# Fitting a nanobody around an arginine

An arginine sits in a loop on this target, with leucines and an aspartate just after it and phenylalanines nearby. The protein is a type VI secretion lipoprotein of the VC_A0113 family from Methylococcaceae, possibly just one domain of it, and the binder is a nanobody. All structures and binding effects here are computed, not measured.

Target sequence: MKRSRFVPVLSFVLLQACGSAPPAPPAPVPEPPTVVNLKISSAANLNADAIGAGAPVMLRIYQLRETSAFNSADFFSLFDKDQATLSAEMARKQELLIKPNDHLSLSLQLEPDIKTLGIFAAFRLLDNAQWRAMLPVTAHQTQTAEIKLQGNTVRVEPLQPGINKP

Starting nanobody: EVQLQASGGGLVQPGGSLRLSCAASGISSRRYRRSWYRQAPGKQREVVATILGEDFTYYQDSVEGRFTISRDMAKNTVYLQMNSLKPEDTAVYFCNAEGIGRDFTEYWGQGTQVTVSS

Modelled complex:
């Protein structure tokens, strides 16, 4: 008679079975995509040819997981053998023809493990050339940057929203 | 010694085709930008087509779609396939090689005449 009145386990089970289920955990919030918007421009004197006229240049944009191979490579290691040189550091590349007096916009959606865009321009004249540049990438953000090509120089500059340029 | 030997010019009718060749000796195949230039009588020499590395190419607007530059790395030879030729393509064609790197040099082949007339 005394043991049949103790059903505390059934009360506990009834609370779980009849009670309000705990709230479902919030759905995971998706991370924003990683996006880089590039504004690419070139000067009239770009990559001058043998008669002194501005000429097109090959521009490569490497999507890099790490930067050590890109930074230590010489020009010809990138120019001739970039896949072997960059190996697992390179996820993807874009290869573009840039003409003198050109304006191009490019939007890249990147995998979250991309840390840097490596910029390589295959200039004809390498003496005092700036043929390499890097743009740091912040995961899960949209960034804008300019790539400017002039003479035998490539530069990349991040753009901040609302910054007036001189 | 570097030498560029251009060949394959000739007389053709409008709409015809020619293939120019430029064999090089004394330079590496990959480390030179290889170009075809042309010069019509009384005009400035102008670039027609360029190949960089194995297969990165670009063209003057007036020849794009009609001309194709290519190379044979083993023969160190560059070709210009010229299709749908027009009288305005009449010129002396020169091949050129421009070193990429610190030892900037440029080399020119002798011209080869291309004449397009009926």

Numbering runs sequentially along each chain, with no antibody scheme. The arginine is the target's Arg124. The site also takes in a helix carrying Phe75, Phe76, Phe79 and Asp80, and a patch of strands with Met58, Glu95, Leu96 and Leu97. Each design is built on, and compared with, the best one so far, called the working design.

## The strand patch and its neighbours

The first design puts serine in place of Phe56 in the binder's CDR2, and the predicted call is reduced binding. The phenylalanine lies across the target's Met58, Glu95, Leu96 and Leu97, while the variant cannot be placed reliably. A small polar side chain probably serves this largely greasy patch poorly.

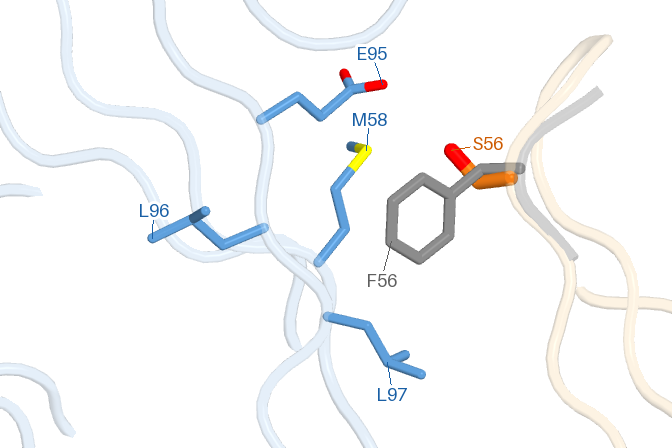
Serine in place of binder Phe56, laid onto the earlier pose beside target Met58, Glu95, Leu96 and Leu97, with the old side chain gray, the new one orange and target residues blue. Each close-up shows one of several predicted models, with close polar atoms joined by dashes; the text follows the consensus of the predictions, so the two can differ.

With asparagine in place of Arg31 and aspartate in place of Arg33 in CDR1, plus tryptophan in place of Leu52 in CDR2, the target is expected to be bound less well. Binder Arg31 normally leans on the target's Phe76 and forms a salt bridge with Asp80. Binder Arg33 sits near the like-charged Arg124, and Leu52 nestles against the target's Met58 and Phe79. The variant has no trustworthy pose, and the three mutations cannot be judged separately.

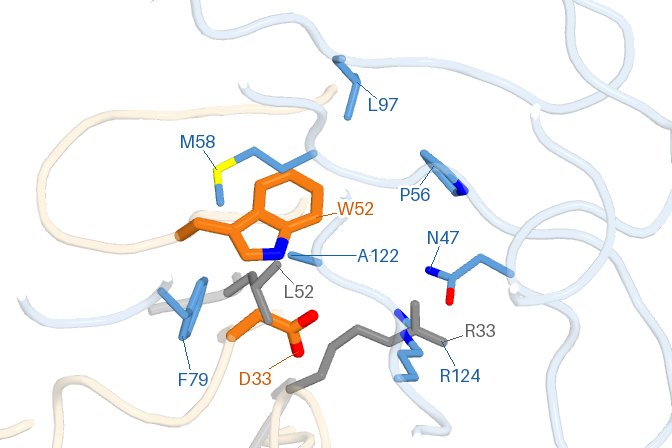
Tryptophan in place of binder Leu52 and aspartate in place of Arg33, with target Met58, Phe79 and Arg124.

After serine in place of Arg31, isoleucine in place of Phe56 and threonine in place of CDR3's Gly101, the modelled interface is plausibly far less stable. The binder gives up its charged partner for the target's Asp80, reshapes its cover for the strand patch, and adds bulk where glycine only grazes the target's Phe76, Arg124 and Leu126. No dependable pose emerges to show which matters most.

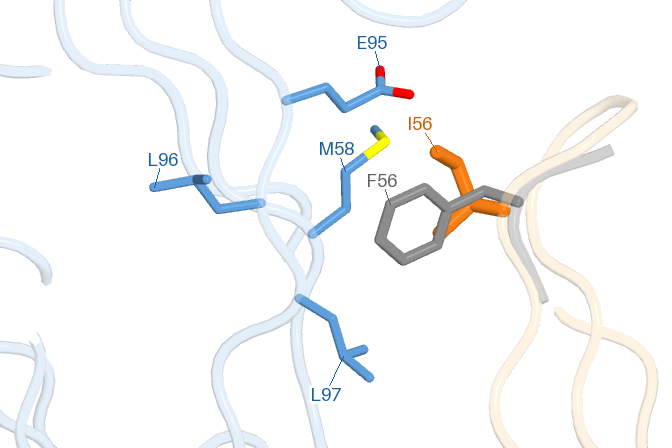
Isoleucine in place of binder Phe56, laid onto the earlier pose near target Met58, Glu95, Leu96 and Leu97.

## CDR3 along the Arg124 loop

What arginine in place of CDR3's Phe104 does to predicted binding is improve it. The phenylalanine rests on the target's Arg124 and Leu125, whereas the arginine reaches Asp127 and forms a salt bridge. Binder Phe56 slips off the target's Leu96. A long, positive side chain seems to suit a position with acidic residues in reach, and this becomes the working design.

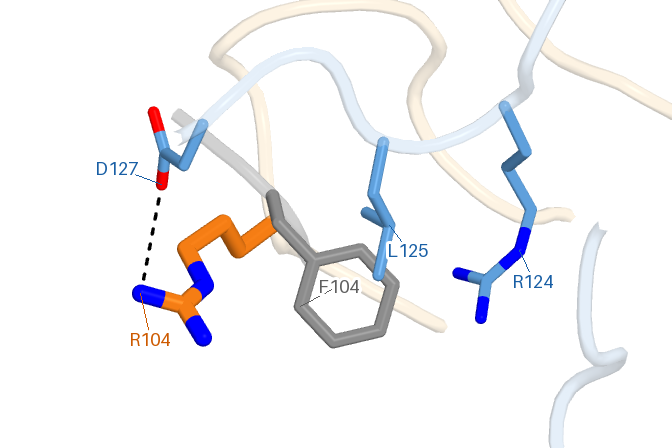
Arginine in place of binder Phe104, with target Arg124, Leu125 and Asp127.

The computed effect of asparagine in place of Glu98, also in CDR3, is neutral. The glutamate forms a salt bridge with the target's Arg124 and touches Ala50, hydrogen bonding to its backbone. Asparagine keeps only Arg124, through contact and a hydrogen bond. Binder Glu106 picks up a salt bridge to that arginine, which may compensate. The working design keeps Glu98.

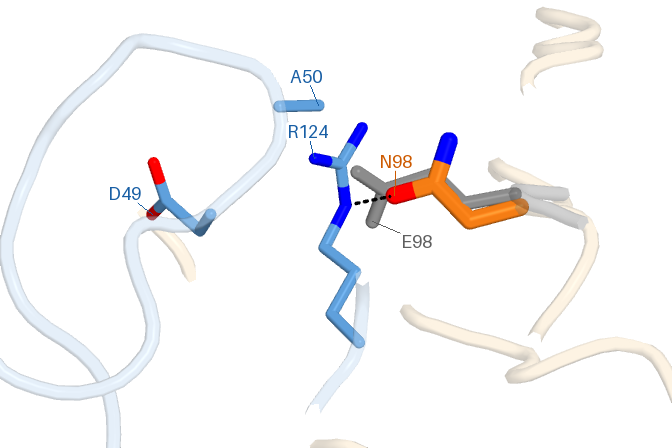
Asparagine in place of binder Glu98, with target Asp49, Ala50 and Arg124.

## The phenylalanine helix

Next come histidine in place of Arg31, histidine in place of CDR3's Ile100 and lysine in place of Arg104, and the predicted call is reduced binding. His31 stays on the target's Phe76 but offers Asp80 a hydrogen bond instead of a salt bridge. His100 keeps the isoleucine's contacts with the target's Phe75 and Phe76 and bonds to the backbone of Phe123. Lys104 trades the target's Asp127 for Leu125, and binder Gly101 loses a backbone bond to Arg124. The lost charge pairs could explain the result, as could a more polar side chain among phenylalanines.

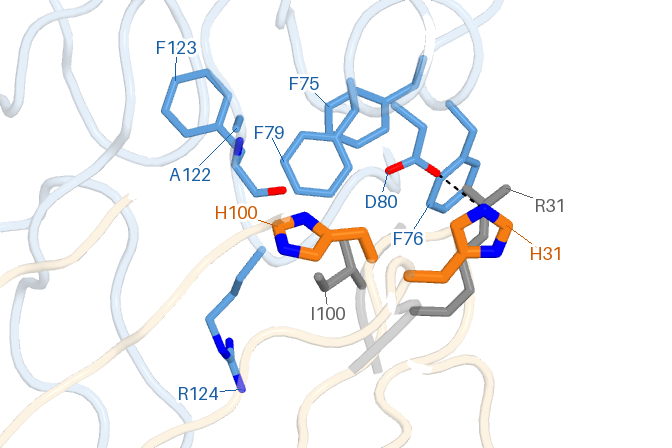
Histidines in place of binder Ile100 and Arg31, with target Phe75, Phe76, Phe79, Asp80 and Phe123.

Following asparagine in place of Arg31 alone, the target is expected to be bound less well. Arginine can lay its long stem on the target's Phe76 while its charged tip meets Asp80. The short, neutral asparagine holds no lasting contact, and binder Glu98 also lets go of the target's Ala50. This isolated mutation suggests that both reach and charge matter here, so Arg31 stays.

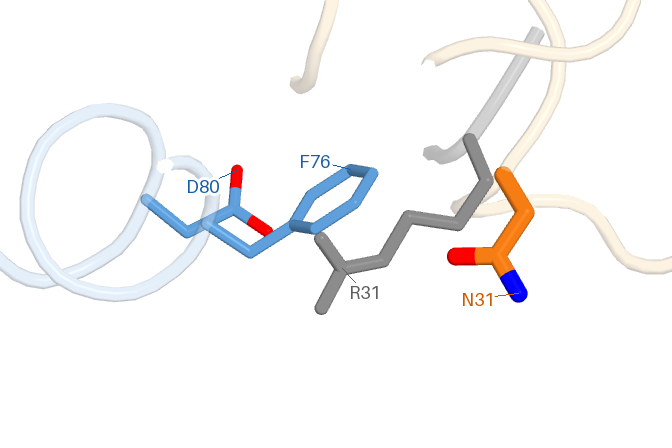
Asparagine in place of binder Arg31, with target Phe76 and Asp80.

## Around Arg124 and across to the strands

The modelled interface after glutamine in place of Arg33 is plausibly more stable. Both side chains touch the target's Arg124, but glutamine does so without a competing positive charge, and that relief is the likely benefit. Binder Leu52, Phe56 and Ile100 gain contact with the target's Met58, Leu96 and Arg124, respectively. Binder Glu98 loses its backbone bond to Ala50, and Arg104 its bridge to Asp127, so that bridge appears dispensable. Gln33 joins the working design.

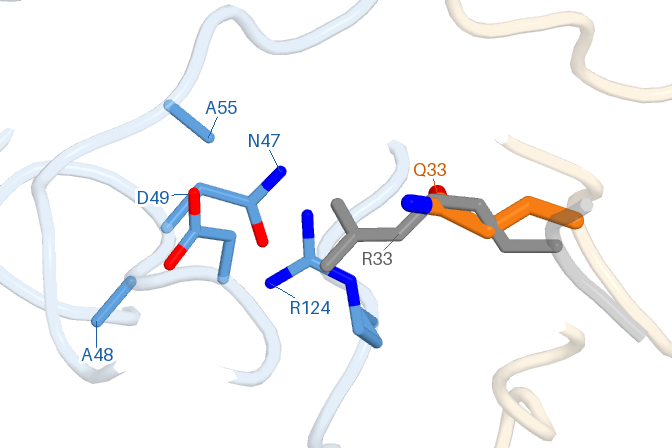
Glutamine in place of binder Arg33, with target Asn47, Asp49 and Arg124.

What proline in place of Phe56, asparagine in place of Glu98 and serine in place of Gly101 do to predicted binding is reduce it sharply. These binder positions cover the strand patch, pair with the charge of the target's Arg124, and bond backbone to backbone with Arg124 and Leu126, respectively. The variant finds no reliable pose. Asn98 alone was neutral earlier, which casts suspicion on the other mutations or on the combination.

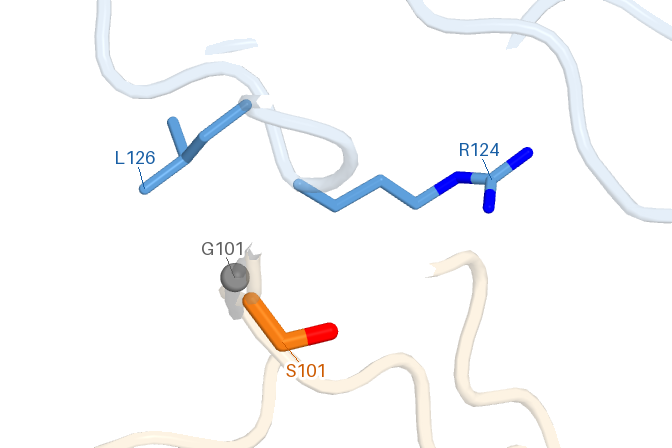
Serine in place of binder Gly101, with target Arg124 and Leu126.

The computed effect of aspartate in place of CDR3's Arg102 is negative. The arginine only brushes the target's Leu125, Leu126 and Asp127, and the aspartate makes no consistent contact. The cost may be indirect: binder Ile100 leaves the target's Arg124 and Leu126, and Arg104 loses a bond to the backbone of Asp49, although Glu98 regains its bond to Ala50.

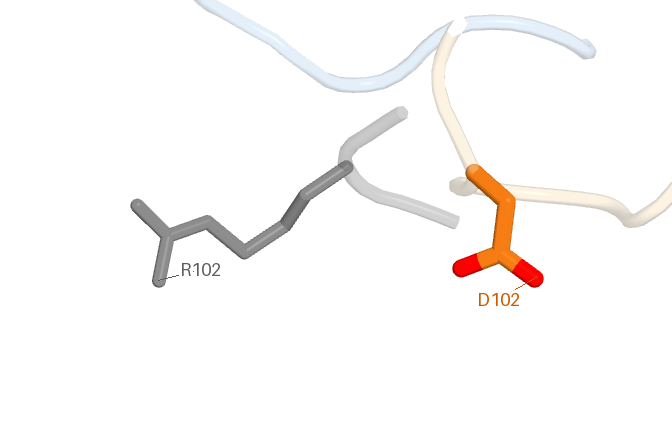
Aspartate in place of binder Arg102, with the old binder laid onto the new pose and no target residue close enough to draw.

Another design combines asparagine in place of Glu98, serine in place of Gly101 and aspartate in place of Arg102, and the predicted call is greatly reduced binding. All three lie in the stretch of CDR3 that follows the target's Arg124 loop. The drop exceeds that for Asp102 alone, but without a credible pose the contacts cannot explain it.

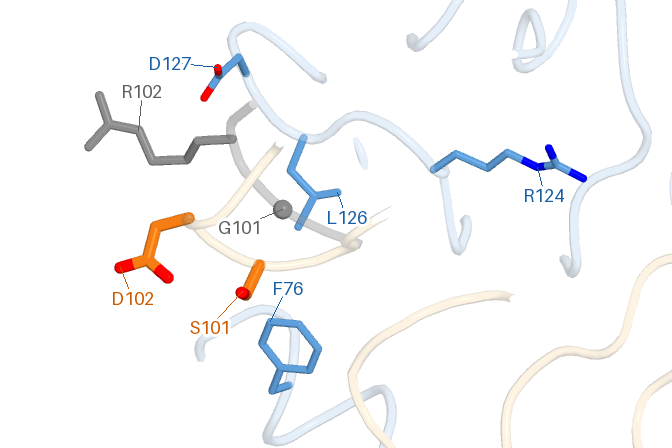
Serine in place of binder Gly101 and aspartate in place of Arg102, with target Phe76, Arg124, Leu126 and Asp127.

Following proline in place of Phe56 alone, the target is expected to be bound far less well. The aromatic ring spanning the target's Met58, Glu95, Leu96 and Leu97 gives way to a compact ring that constrains the backbone, and the binder can no longer be placed with confidence. With its present neighbours, CDR2 apparently cannot absorb that change.

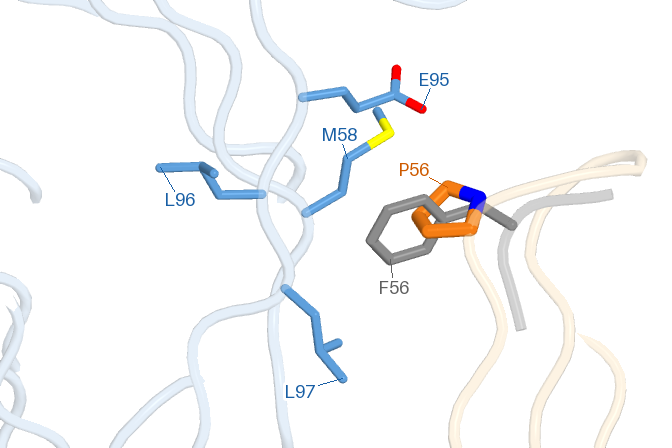
Proline in place of binder Phe56, laid onto the earlier pose beside target Met58, Glu95, Leu96 and Leu97.

After serine in place of Gly101, tyrosine in place of Arg102 and asparagine in place of Arg104, the modelled interface is plausibly less stable. Ser101 preserves the backbone bonds to the target's Arg124 and Leu126, and Tyr102 settles against Leu126. Asn104 swaps a bond to the target's Asp49 backbone for one to Arg124, removing a close like charge. These look like fair trades, so the cost may lie in CDR2, where Leu52 leaves the target's Met58 and Phe56 leaves Glu95.

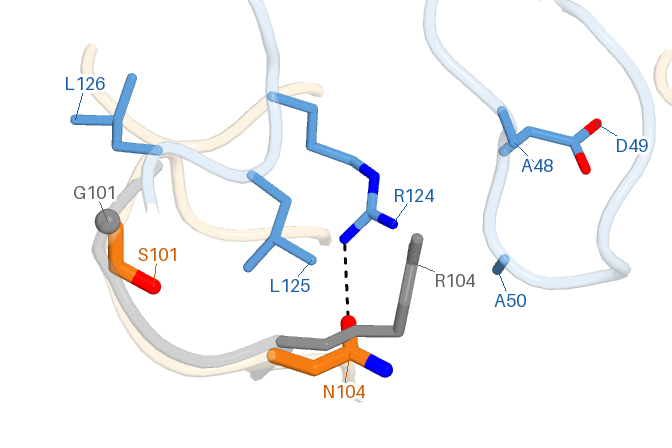
Serine in place of binder Gly101 and asparagine in place of Arg104, with target Asp49, Arg124, Leu125 and Leu126.

What tyrosine in place of Gln33, asparagine in place of Glu98 and serine in place of Gly101 do to predicted binding is improve it. Tyr33 keeps glutamine's contact with the target's Arg124 and adds hydrogen bonds to the backbones of Met58 and Ala122, linking strand and loop. Asn98 still touches Arg124, though the salt bridge and the Ala50 contact are gone, and Ser101 retains the backbone pairing. Binder Phe56 shifts from the target's Glu95 to Val57. The tyrosine is an appealing explanation, but it is never tested alone. All three mutations enter the working design.

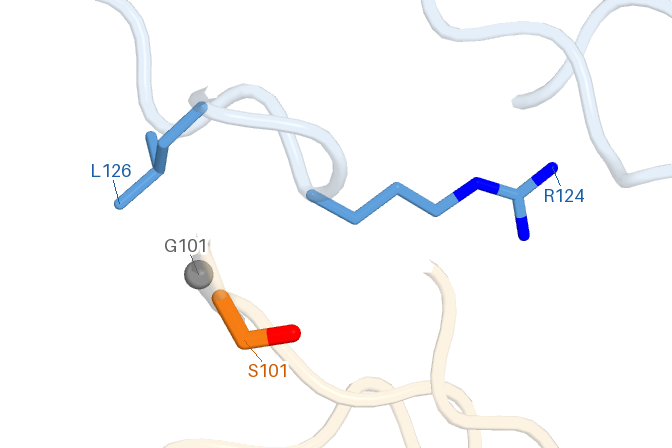
Serine in place of binder Gly101, with target Arg124 and Leu126.

## CDR2 and CDR1 at the edges of the site

The computed effect of proline in place of Phe56, serine in place of CDR2's Tyr58 and aspartate in place of Arg102 is positive. Where phenylalanine now touches the target's Val57, Met58 and Leu97, proline covers Met58, Glu95, Leu96 and Leu97. Ser58 keeps tyrosine's contacts with the target's Pro56 and Leu97 but releases Lys99. Binder Thr50 reaches the target's Pro56, and the backbone of binder Tyr59 bonds to Lys99. Asp102 merely skims the target's loop, as arginine does, and binder Arg30 loses a salt bridge to Asp80.

Binder Pro56 and Asp102 each lowered predicted binding alone, so context evidently matters. Perhaps two smaller side chains let CDR2 settle closer once Tyr33 is present. All three mutations are carried forward.

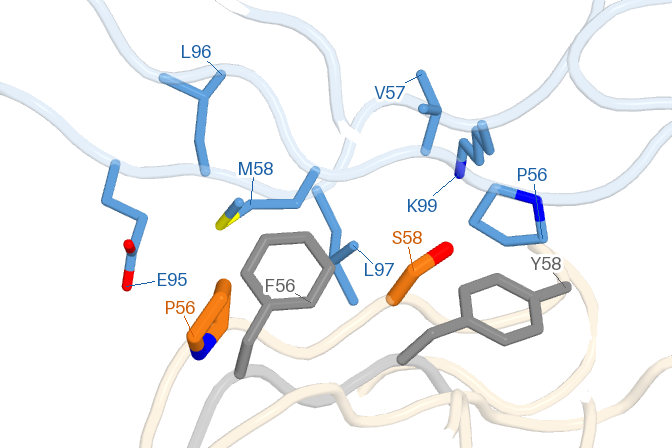
Proline in place of binder Phe56 and serine in place of Tyr58, with target Pro56, Met58, Glu95, Leu96, Leu97 and Lys99.

With serine in place of CDR1's Arg30, the predicted call is essentially no change in binding. Either side chain makes only glancing contact with the target's Phe79, so this position seems to contribute little in the current pose. The working design keeps Arg30.

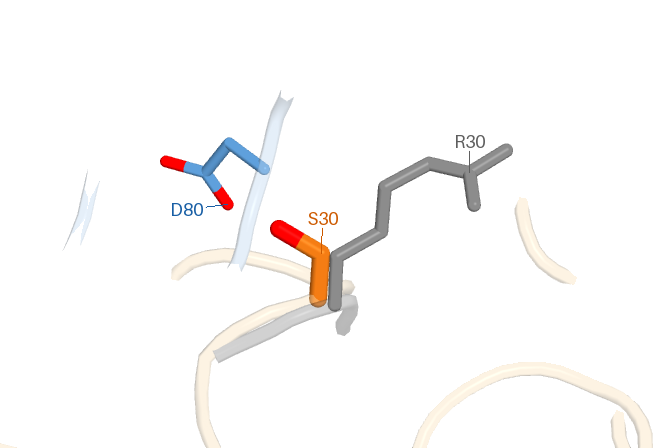
Serine in place of binder Arg30, with target Asp80.

## The whole interface

The best design overall carries Tyr33, Pro56, Ser58, Asn98, Ser101, Asp102 and Arg104. It is predicted to bind far better than the starting nanobody, and its interface is modelled with confidence.

Final nanobody: EVQLQASGGGLVQPGGSLRLSCAASGISSRRYYRSWYRQAPGKQREVVATILGEDPTSYQDSVEGRFTISRDMAKNTVYLQMNSLKPEDTAVYFCNANGISDDRTEYWGQGTQVTVSS

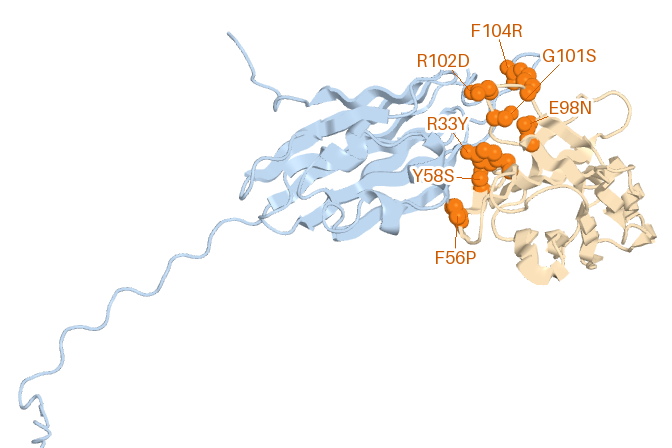
The whole final complex, with the target pale blue, the binder pale orange and side chains that differ from the start as orange spheres.

At the target's helix, the predictions favor a long, positive side chain at binder position 31, lying on Phe76 and Phe79 and pairing with Asp80. They also favor keeping the hydrophobic Ile100 between the phenylalanines and Leu126, although it is only ever mutated alongside other residues.

Around the target's Arg124, they favor a neutral hydrogen-bonding residue at binder position 33, with tyrosine in the best design, and backbone pairing from position 101. Position 98 need not be acidic. Arginine at 104 is preferred to phenylalanine, even though its partners change and it ends up near Arg124's charge.

On the strands, they favor nonpolar cover for the target's Met58 and Leu97 from binder positions 52 and 56, with Asp61 pairing with the target's Lys99. Phenylalanine serves at 56, while proline is favored only in the design that also has Tyr33, Ser58 and Asp102.

The things to avoid, by these predictions, are a positive charge at binder position 33, a short neutral residue at 31, serine at 56, and moving Pro56 or Asp102 into a design without the mutations that accompany them.